The target was a DUF4440 domain-containing protein.

Target sequence: MLQNTIKTLVAVTLLVLGYQSTVNAGKDTQCKADIQILLNNYQQALNDSDASKVAPLYADDGVFMPSKKPSAIGRAQVKITYQEVFKELDLNIKFHIDEIERHGDIAFVRTTSDGKITLLEKNAIIKNNSRELFIMKRINDTWMIYRYIFNEMS

Starting minibinder sequence: SNSNLSPEEIESTPGFAAAYRPAMEMQRETRKEYEALDADSEEKKKEKEDQLADIREMLKFLKTQLQKNLQALADA

Folding the sequences together gives this model.
């Protein structure tokens, strides 16, 4: 009687742990697919110089931290900042995901990017070689950019 | 409220350490790379200084966001 109760309790515990592990693996797989789509959309919007396509990819309170410019806090400022960037720069870049760590509805995403940047006023082309930090947040089942900074690799 | 938390205590606080710690760690490691970089021209010196300034701003912002979230939790 007691041995059968202990065996049943152990068996139920193992089934619960296995179920939770399977649920988390499924969430991680879906997160990686959704984040890849988000980054493809962001890359395309940047390469199209389309600030109206960029801004909705950010959370309402998302922050873009550009180099040598004030941080853009919220979608409206993100749109305005990218309108200014696209007057100065034409981007032709590609993101490569190096790491994704999902923690519930928040994810750390590390990328590198390559390509070229055309400085429009000088009509000069420079090489892009950067690493990027994204914090992404799932809001109403949609992954969005919550915080973004990049650093040029020297 | 926990306005006197050390950087290590802020990073270890439940609910935020999971994503913000690797982000802060990445930025700290990038900072170390730039601090160690020999800048033997005026252009390289400016690039190094610009990158270090960007990294400081991100680390400050992440710390500030963590403190705001801790305050919101304390107020709930």
């Amino acid at each position: 009687m007691l041995q059968n109760t202990i065996k049943t309790l152990v068996a139920v515990t193992l089934l619960v742990l296995g179920y939770q592990s399977t649920v988390n693996a499924g969430k991680d797989t879906q997160c990686k697919a959704d984040i890849q789509i988000l980054l493809n959309n962001y890359q395309q919007a940047l390469n199209d110089s389309d600030a109206s396509k960029v801004a909705p990819l950010y959370a309402d309170d998302g922050v873009f931290m550009p180099s040598k410019k004030p941080s853009a806090i919220g979608r409206a400022q993100v749109k305005i900042t990218y309108q200014e960037v696209f007057k100065e720069l034409d981007l032709n870049i590609k993101f490569h995901i190096d790491e994704i760590e999902r923690h519930g509805d928040i994810a750390f995403v590390r990328t590198t990017s390559d390509g070229k940047i055309t400085l429009l006023e000088k009509n000069a082309i420079i090489k892009n070689n950067s690493r990027e930090l994204f914090i992404m947040k799932r809001i109403n089942d949609t992954w969005m950019i919550y915080r973004y900074i990049f650093n040029e690799m020297s | 409220s926990n306005s006197n938390l050390s950087p290590e205590e802020i990073e270890s606080t439940p609910g935020f350490a999971a994503a913000y710690r690797p982000a802060m760690e990445m930025q700290r490691e990038t900072r170390k790379e730039y601090e160690a970089l020999d800048a033997d021209s005026e252009e390289k010196k400016k690039e190094k200084e610009d990158q270090l300034a960007d990294i400081r701003e991100m680390l400050k912002f992440l710390k500030t966001q963590l403190q705001k979230n801790l305050q919101a939790l304390a107020d709930a």

All structures and changes in binding described here were computed, and none was checked by experiment.

## Trial 1: Pro14Asp and Ala23Gly

With Pro14Asp and Ala23Gly in the binder's first helix, predicted affinity rose. Position 14 made no lasting contact with the target as either residue. Ala23 had rested against target Phe108 and Leu133, which glycine, lacking the methyl group, only grazed. These contacts did not explain the gain. Both substitutions entered the working design.

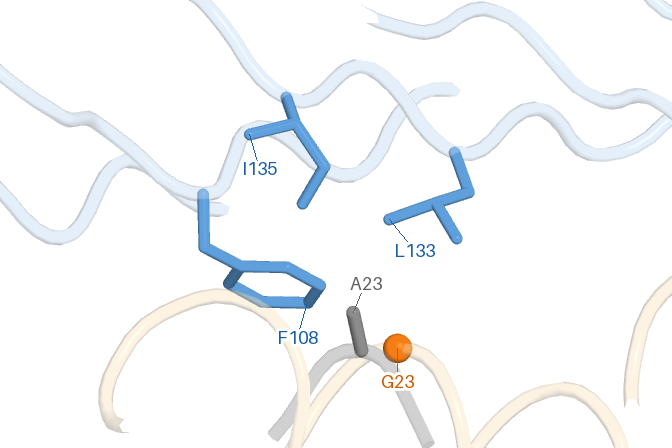
Ala23Gly is shown with the old side chain in gray, the new residue in orange, and target Phe108, Leu133 and Ile135 in blue. Here and below, any dashes link polar atoms that lie close in one sampled model; the text counts only contacts that most of the models share.

## Trial 2: Pro22Ala, Gly23Ala and Lys63Glu

Pro22Ala, Gly23Ala and Lys63Glu made predicted binding much stronger. In helix 1, Ala22 kept proline's contact with target Phe108, and the restored Ala23 met target Leu133. Position 63 in helix 2 stayed out of the interface. The binder shifted, bringing its Glu11 against target His103 and Gly104. Alanine favors helices more than proline or glycine does, so a steadier first helix may have contributed, although no substitution was tested alone. All three were carried forward.

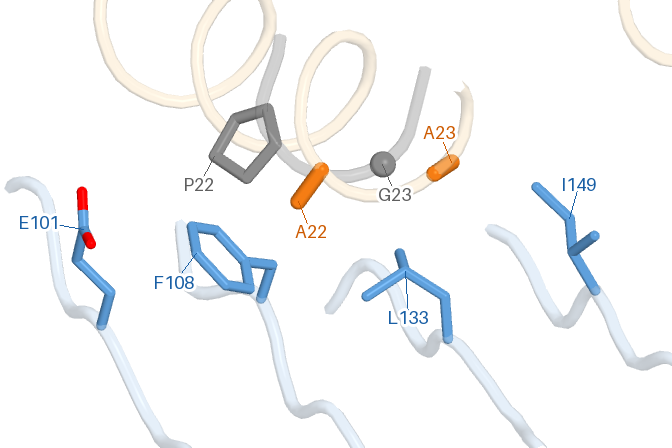
Pro22Ala and Gly23Ala are shown with target Glu101, Phe108, Leu133 and Ile149.

## Trial 3: Met26Asn and Met58Ser

Computed binding went down sharply with Met26Asn and Met58Ser. Met26 in helix 1 had reached across target Arg131, Glu132, Leu133 and Ile149, whereas asparagine only hydrogen-bonded to target Asn151. In helix 2, Ser58 still met target Ile149 but lost Met65. The short polar side chains probably left this largely hydrophobic patch poorly covered. Neither was kept.

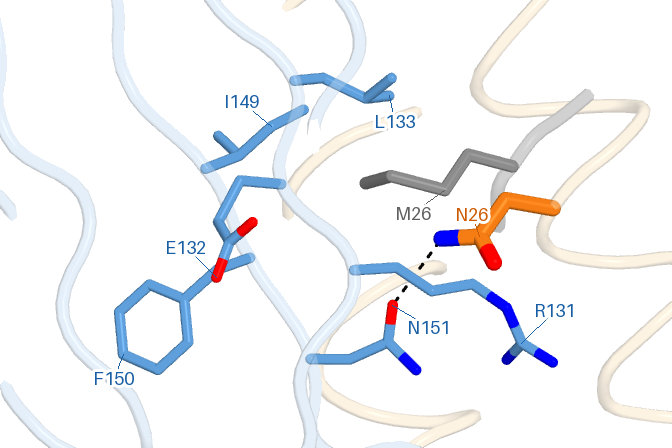
Met26Asn is shown with target residues including Arg131, Leu133, Ile149 and Asn151.

## Trial 4: Tyr20Trp and Met26Phe

Tyr20Trp and Met26Phe, both in helix 1, caused a large fall in predicted affinity. Trp20 retained the contact with target Ile135 and added Arg147. Phe26 stayed on target Arg131 and Leu133 but exchanged Glu132 and Ile149 for Arg110. The binder moved, and its Glu11 left target His103 and Gly104. The bulkier, rigid rings may have disturbed how the helix lay on the target. The working design was unchanged.

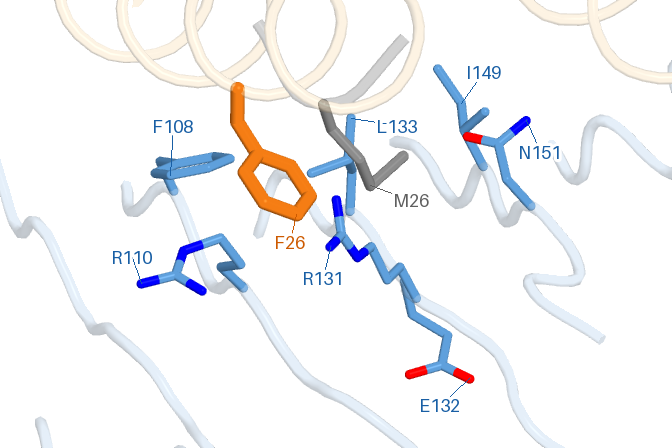
Met26Phe is shown with target residues including Arg110, Arg131, Leu133 and Ile149.

## Trial 5: Gly15Phe, Ala23Tyr and Tyr34Thr

Predicted binding was weaker after Gly15Phe, Ala23Tyr and Tyr34Thr in helix 1. Phe15 covered target His103, Ile106, Ala107 and Phe108, a surface glycine had hardly reached, and Tyr23 extended to target Ile149. Thr34, however, lost tyrosine's hydrogen bond to the backbone of target Glu152 and its contact with Ser154. That loss, or the accompanying shift of the binder, may have outweighed the added aromatic contact. The variant was set aside.

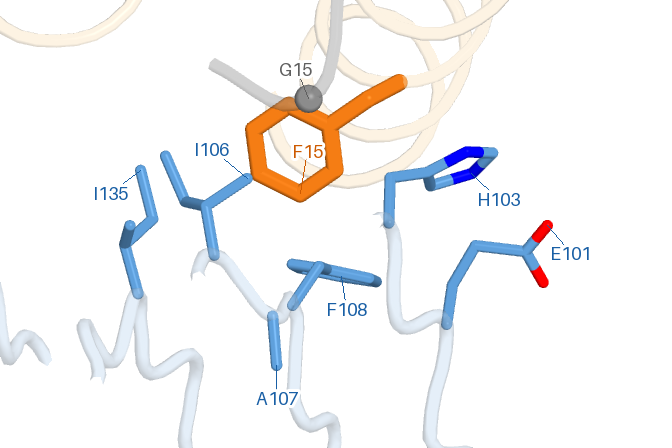
Gly15Phe is shown with target residues including His103, Ile106, Ala107 and Phe108.

## Trial 6: Tyr34Leu and Ile55Arg

Predicted affinity fell with Tyr34Leu and Ile55Arg. Leu34, shorter than tyrosine and without a hydroxyl, engaged neither Glu152 nor Ser154 of the target. In helix 2, Arg55 hydrogen-bonded to target Asn151, which isoleucine had only brushed. Together with trial 5, this suggested that Tyr34 was useful in this working design, though neither trial isolated it. Both substitutions were dropped.

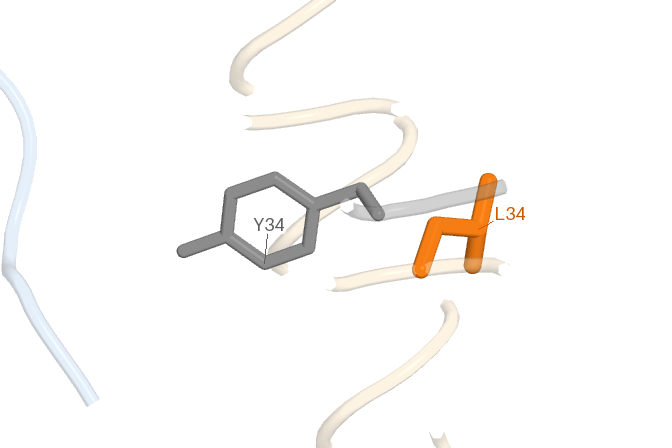
Tyr34Leu is shown with the old binder laid onto the new pose and no target residue near enough to draw.

## Trial 7: Ala18Gly and Asp54Asn

When Ala18Gly was paired with Asp54Asn, computed binding went down. Ala18 in helix 1 had sat against target His103 and Phe108, and glycine lost both. Position 54 in helix 2 remained in only marginal contact around target Ser67. Removing the alanine methyl plausibly cost both surface fit and helix stability. The pair was not retained.

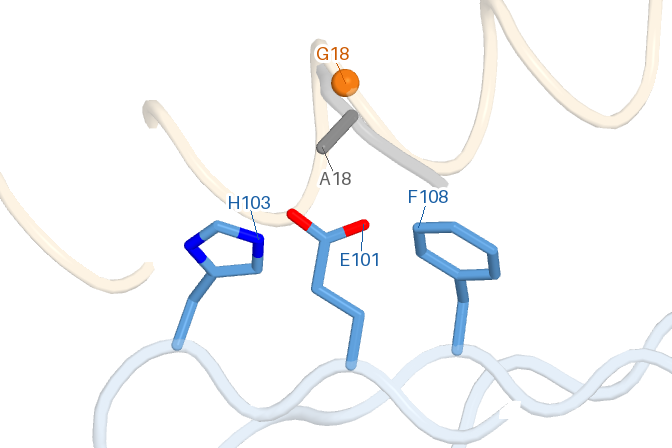
Ala18Gly is shown with target Glu101, His103 and Phe108.

## Trial 8: Asp14Ser and Gln27Leu

Asp14Ser and Gln27Leu in helix 1 gave much weaker predicted binding. Ser14 lost aspartate's faint contact with target His103. Leu27 lay against target Leu133, replacing glutamine's hydrogen bond to target Asn151. Binder Glu11 also came away from target His103 and Gly104. The contacts did not reveal which change made the decline so large, and the working design stayed as it was.

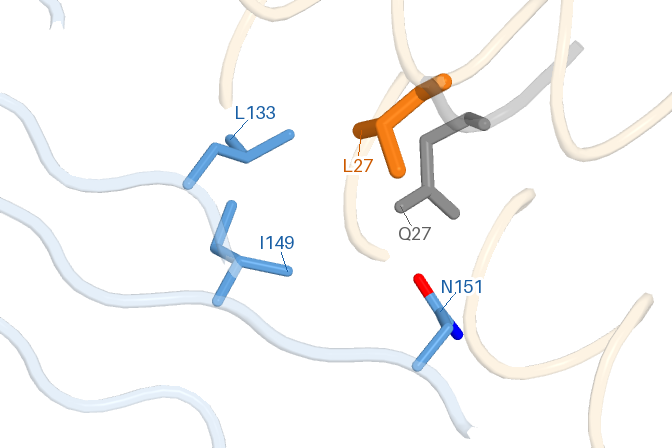
Gln27Leu is shown with target Leu133, Ile149 and Asn151.

## Trial 9: Asp14Gln and Gln27Glu

With Asp14Gln and Gln27Glu, computed binding went up. The longer Gln14 settled against target His103, while Glu27 made no stable contact, so the hydrogen bond from position 27 to target Asn151 appeared dispensable. The binder shifted: its Arg21 formed a salt bridge with target Glu101, its Ala22 reached target Leu133, and its Met26 reached target Phe150. This new seating may have explained the gain, even though binder Glu11 lost part of its hold. Both substitutions joined the working design.

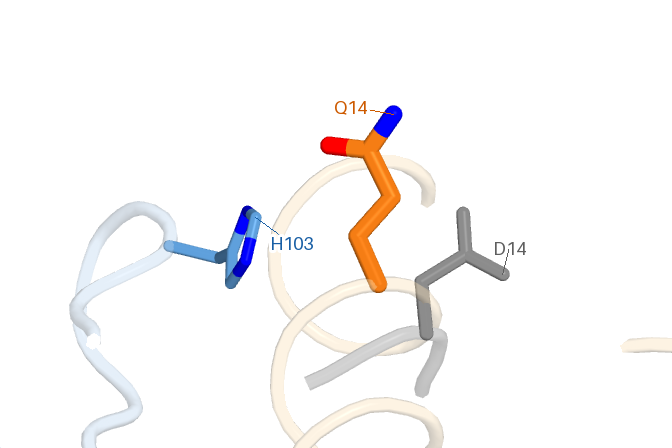
Asp14Gln is shown with target His103.

## Trial 10: Glu33Lys and Lys44Asp

Predicted affinity fell steeply with Glu33Lys and Lys44Asp. Glu33 in helix 1 had formed a salt bridge with target Arg131, contacted Met153 and hydrogen-bonded to the Ser154 backbone. Lysine merely skimmed target Met153, and its positive charge was probably ill suited to the nearby arginine. Asp44 in helix 2 lost a slight contact with target Ser154. Neither substitution was carried forward.

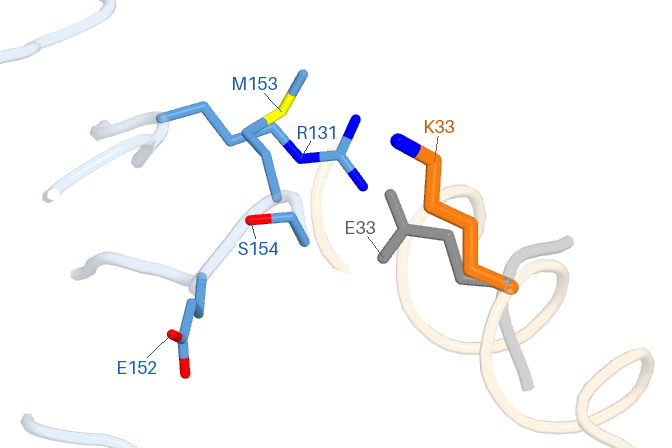
Glu33Lys is shown with target Arg131, Glu152, Met153 and Ser154.

## Trial 11: Glu11Ser, Thr30Trp and Glu33Asn

Glu11Ser, Thr30Trp and Glu33Asn, all in helix 1, left predicted binding far weaker. Thr30 had hydrogen-bonded to target Arg131 and Asn151, whereas tryptophan only leaned on Arg131. Ser11 and Asn33 made no lasting contacts, and the binder adopted a different pose. Disruption of the polar network around target Arg131 was a likely cause. The variant was discarded.

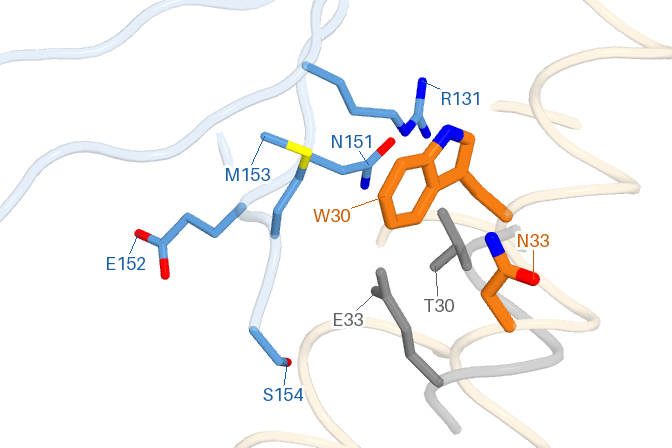
Thr30Trp and Glu33Asn are shown with target Arg131 and Asn151 through Ser154.

## Trial 12: Ala23Arg, Gln51Leu and Ile55Leu

Computed binding went down markedly with Ala23Arg, Gln51Leu and Ile55Leu. Arg23, like alanine, scarcely met target Leu133. In helix 2, Leu51 kept the contact with target Asn151 and added Ile149, which Leu55 also touched, as isoleucine had. These local changes did little to explain the result. The cost may have been indirect, since binder Thr30 and Glu33 lost hydrogen bonds to target Arg131 and Ser154, respectively. None of the three was kept.

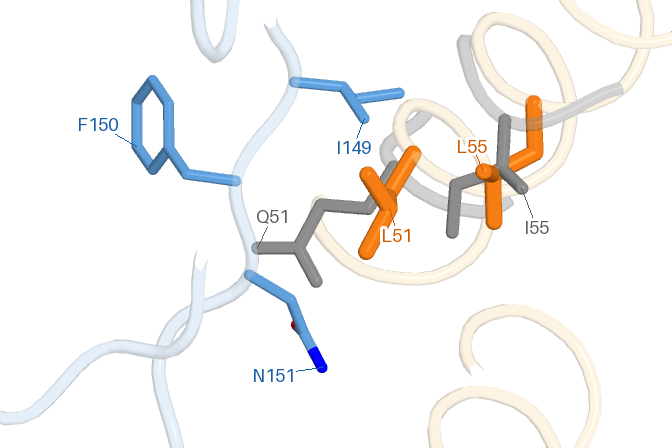
Gln51Leu and Ile55Leu are shown with target Ile149, Phe150 and Asn151, with the old binder laid onto the new pose.

## Trial 13: Glu11Arg, Ser12Arg and Lys48Arg

After Glu11Arg, Ser12Arg and Lys48Arg, predicted affinity fell greatly. In helix 1, Glu11 had touched target Gly104, and Ser12 had grazed target His103 and Ile106. Lys48 in helix 2 had hydrogen-bonded to the target backbone at Glu152 and Ser154. The variant could not be placed reliably on the target, so its contacts offered no explanation. The working design was retained.

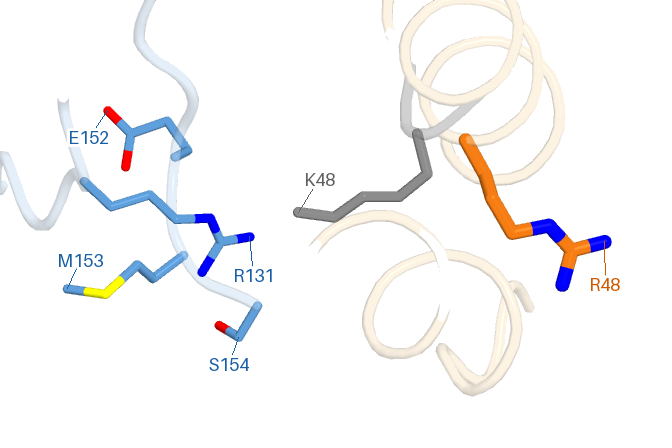
Lys48Arg is shown with target Arg131 and Glu152 through Ser154, with the variant laid onto the earlier design's pose.

## Trial 14: Gly15Ser and Glu33His

Gly15Ser and Glu33His made predicted binding much weaker. Gly15 had lightly touched target His103 and Ile106, and Glu33 had paired with target Arg131. Histidine cannot supply the negative charge for that salt bridge, which may have mattered, but the modelled complex was too uncertain to assign new contacts. Both substitutions were dropped.

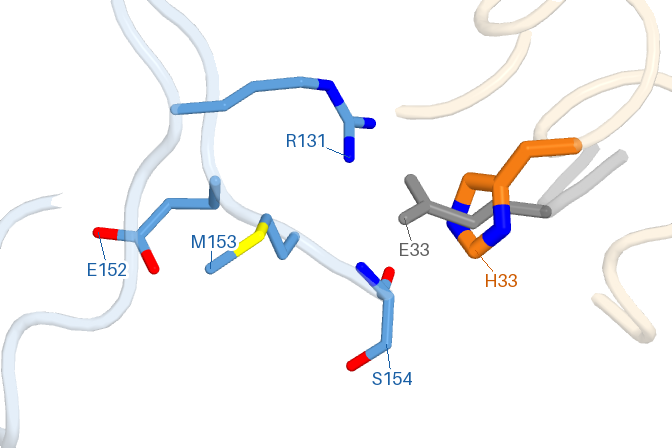
Glu33His is shown with target Arg131 and Glu152 through Ser154, with the variant laid onto the earlier design's pose.

## Trial 15: Met26Ser and Met58Phe

Met26Ser with Met58Phe produced a large fall in predicted affinity. Met26 had lain against target Arg131, Ile149 and Phe150, whereas serine made only glancing contacts. Phe58 preserved methionine's contacts with target Met65, Ile135, Arg147 and Ile149 and added Leu133. As in trial 3, a short polar residue at position 26 probably covered too little surface, though a cost from the phenylalanine could not be excluded. The pair was set aside.

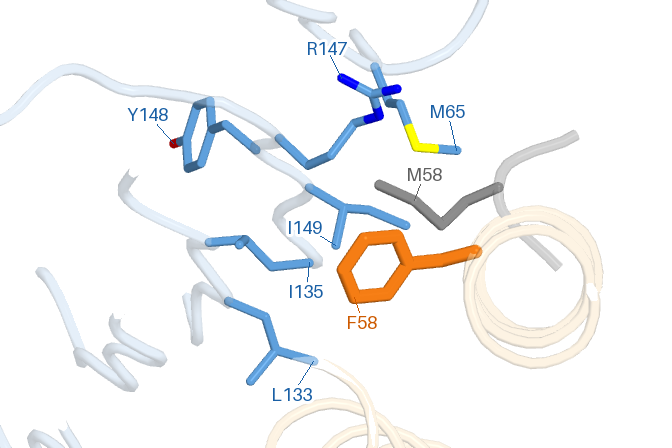
Met58Phe is shown with target residues including Met65, Leu133, Ile135, Arg147 and Ile149.

## Trial 16: Glu33Lys and Asp54Ser

With Glu33Lys and Asp54Ser, computed binding went down sharply. No dependable placement of the binder emerged. Asp54 had only skirted target Met65, Pro66 and Ile149, so reversing the charge opposite target Arg131 was the likelier cause, consistent with trial 10. The working design did not change.

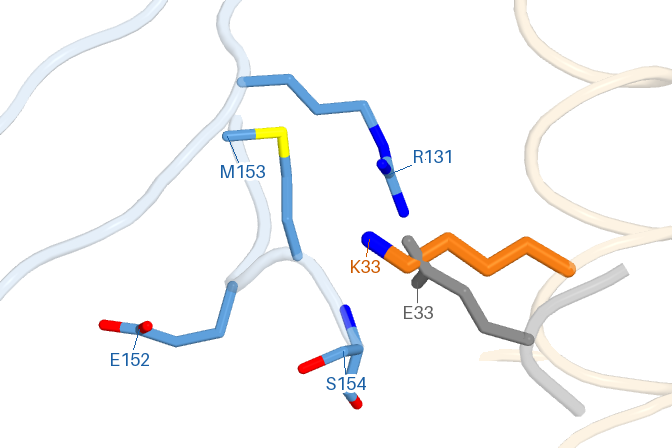
Glu33Lys is shown with target Arg131 and Glu152 through Ser154, with the variant laid onto the earlier design's pose.

## Trial 17: Ser12Phe, Asp54Ile and Phe61Tyr

Predicted binding was far weaker with Ser12Phe, Asp54Ile and Phe61Tyr. At two previously marginal positions, Phe12 met target Asp105 and Ile106, and Ile54 met target Lys68. Phe61 in helix 2 had rested on target Tyr146 and Arg147, whereas tyrosine touched Met65 and hydrogen-bonded to Arg147. These new contacts belonged to a different and apparently poorer pose, which could not be traced to any one substitution. None was adopted.

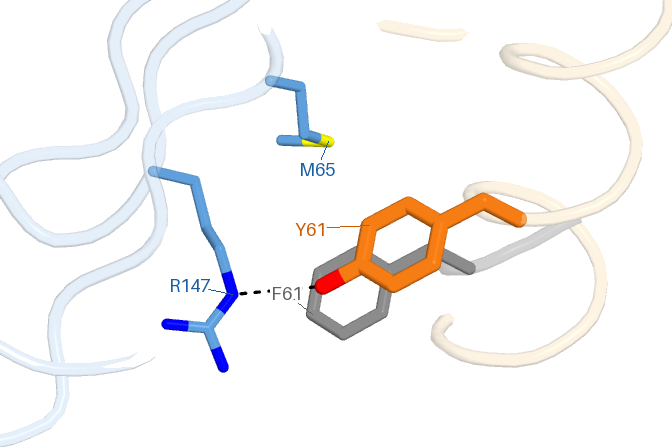
Phe61Tyr is shown with target Met65 and Arg147, with the old binder laid onto the new pose.

## Final design

The best design overall came from trial 9: SNSNLSPEEIESTQGFAAAYRAAMEMERETRKEYEALDADSEEKKKEKEDQLADIREMLKFLETQLQKNLQALADA

It differed from the start by Pro14Gln, Pro22Ala, Gln27Glu and Lys63Glu. Its predicted binding was much stronger, and its interface was modelled with confidence.

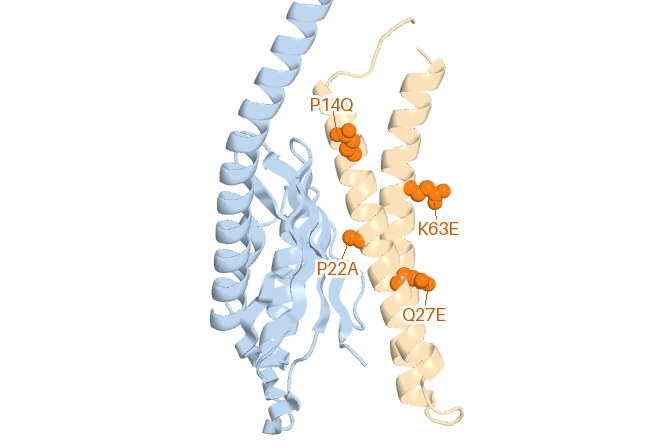
The final complex is shown with the target in pale blue, the binder in pale orange, and side chains that differ from the start as orange spheres.

## What the predictions favored

The predictions favored two helices lying across the target's strands, although every trial combined substitutions, so individual preferences were inferred. Alanines at binder positions 18, 19 and 22 suited a close approach to target Phe108, Leu133 and Ile135. Long, flexible, hydrophobic methionines at binder positions 26 and 58 covered the surface around target Ile149, with binder Ile55, Phe61 and Leu62 extending the nonpolar face.

Polar side chains were favored at the ends of this patch. At one end, binder Gln14 and Arg21 met target His103 and Glu101. At the other, the hydroxyl of binder Thr30 and the negative charge of Glu33 engaged target Arg131, while binder Lys48 reached the backbone of the target's C-terminal residues.

The predictions disfavored variants that removed the acid at binder position 33, placed a short polar or aromatic residue at 26, or put glycine at 18. They also disfavored variants with bulky residues at binder positions 12, 15, 23 or 30, even where those residues made new contacts.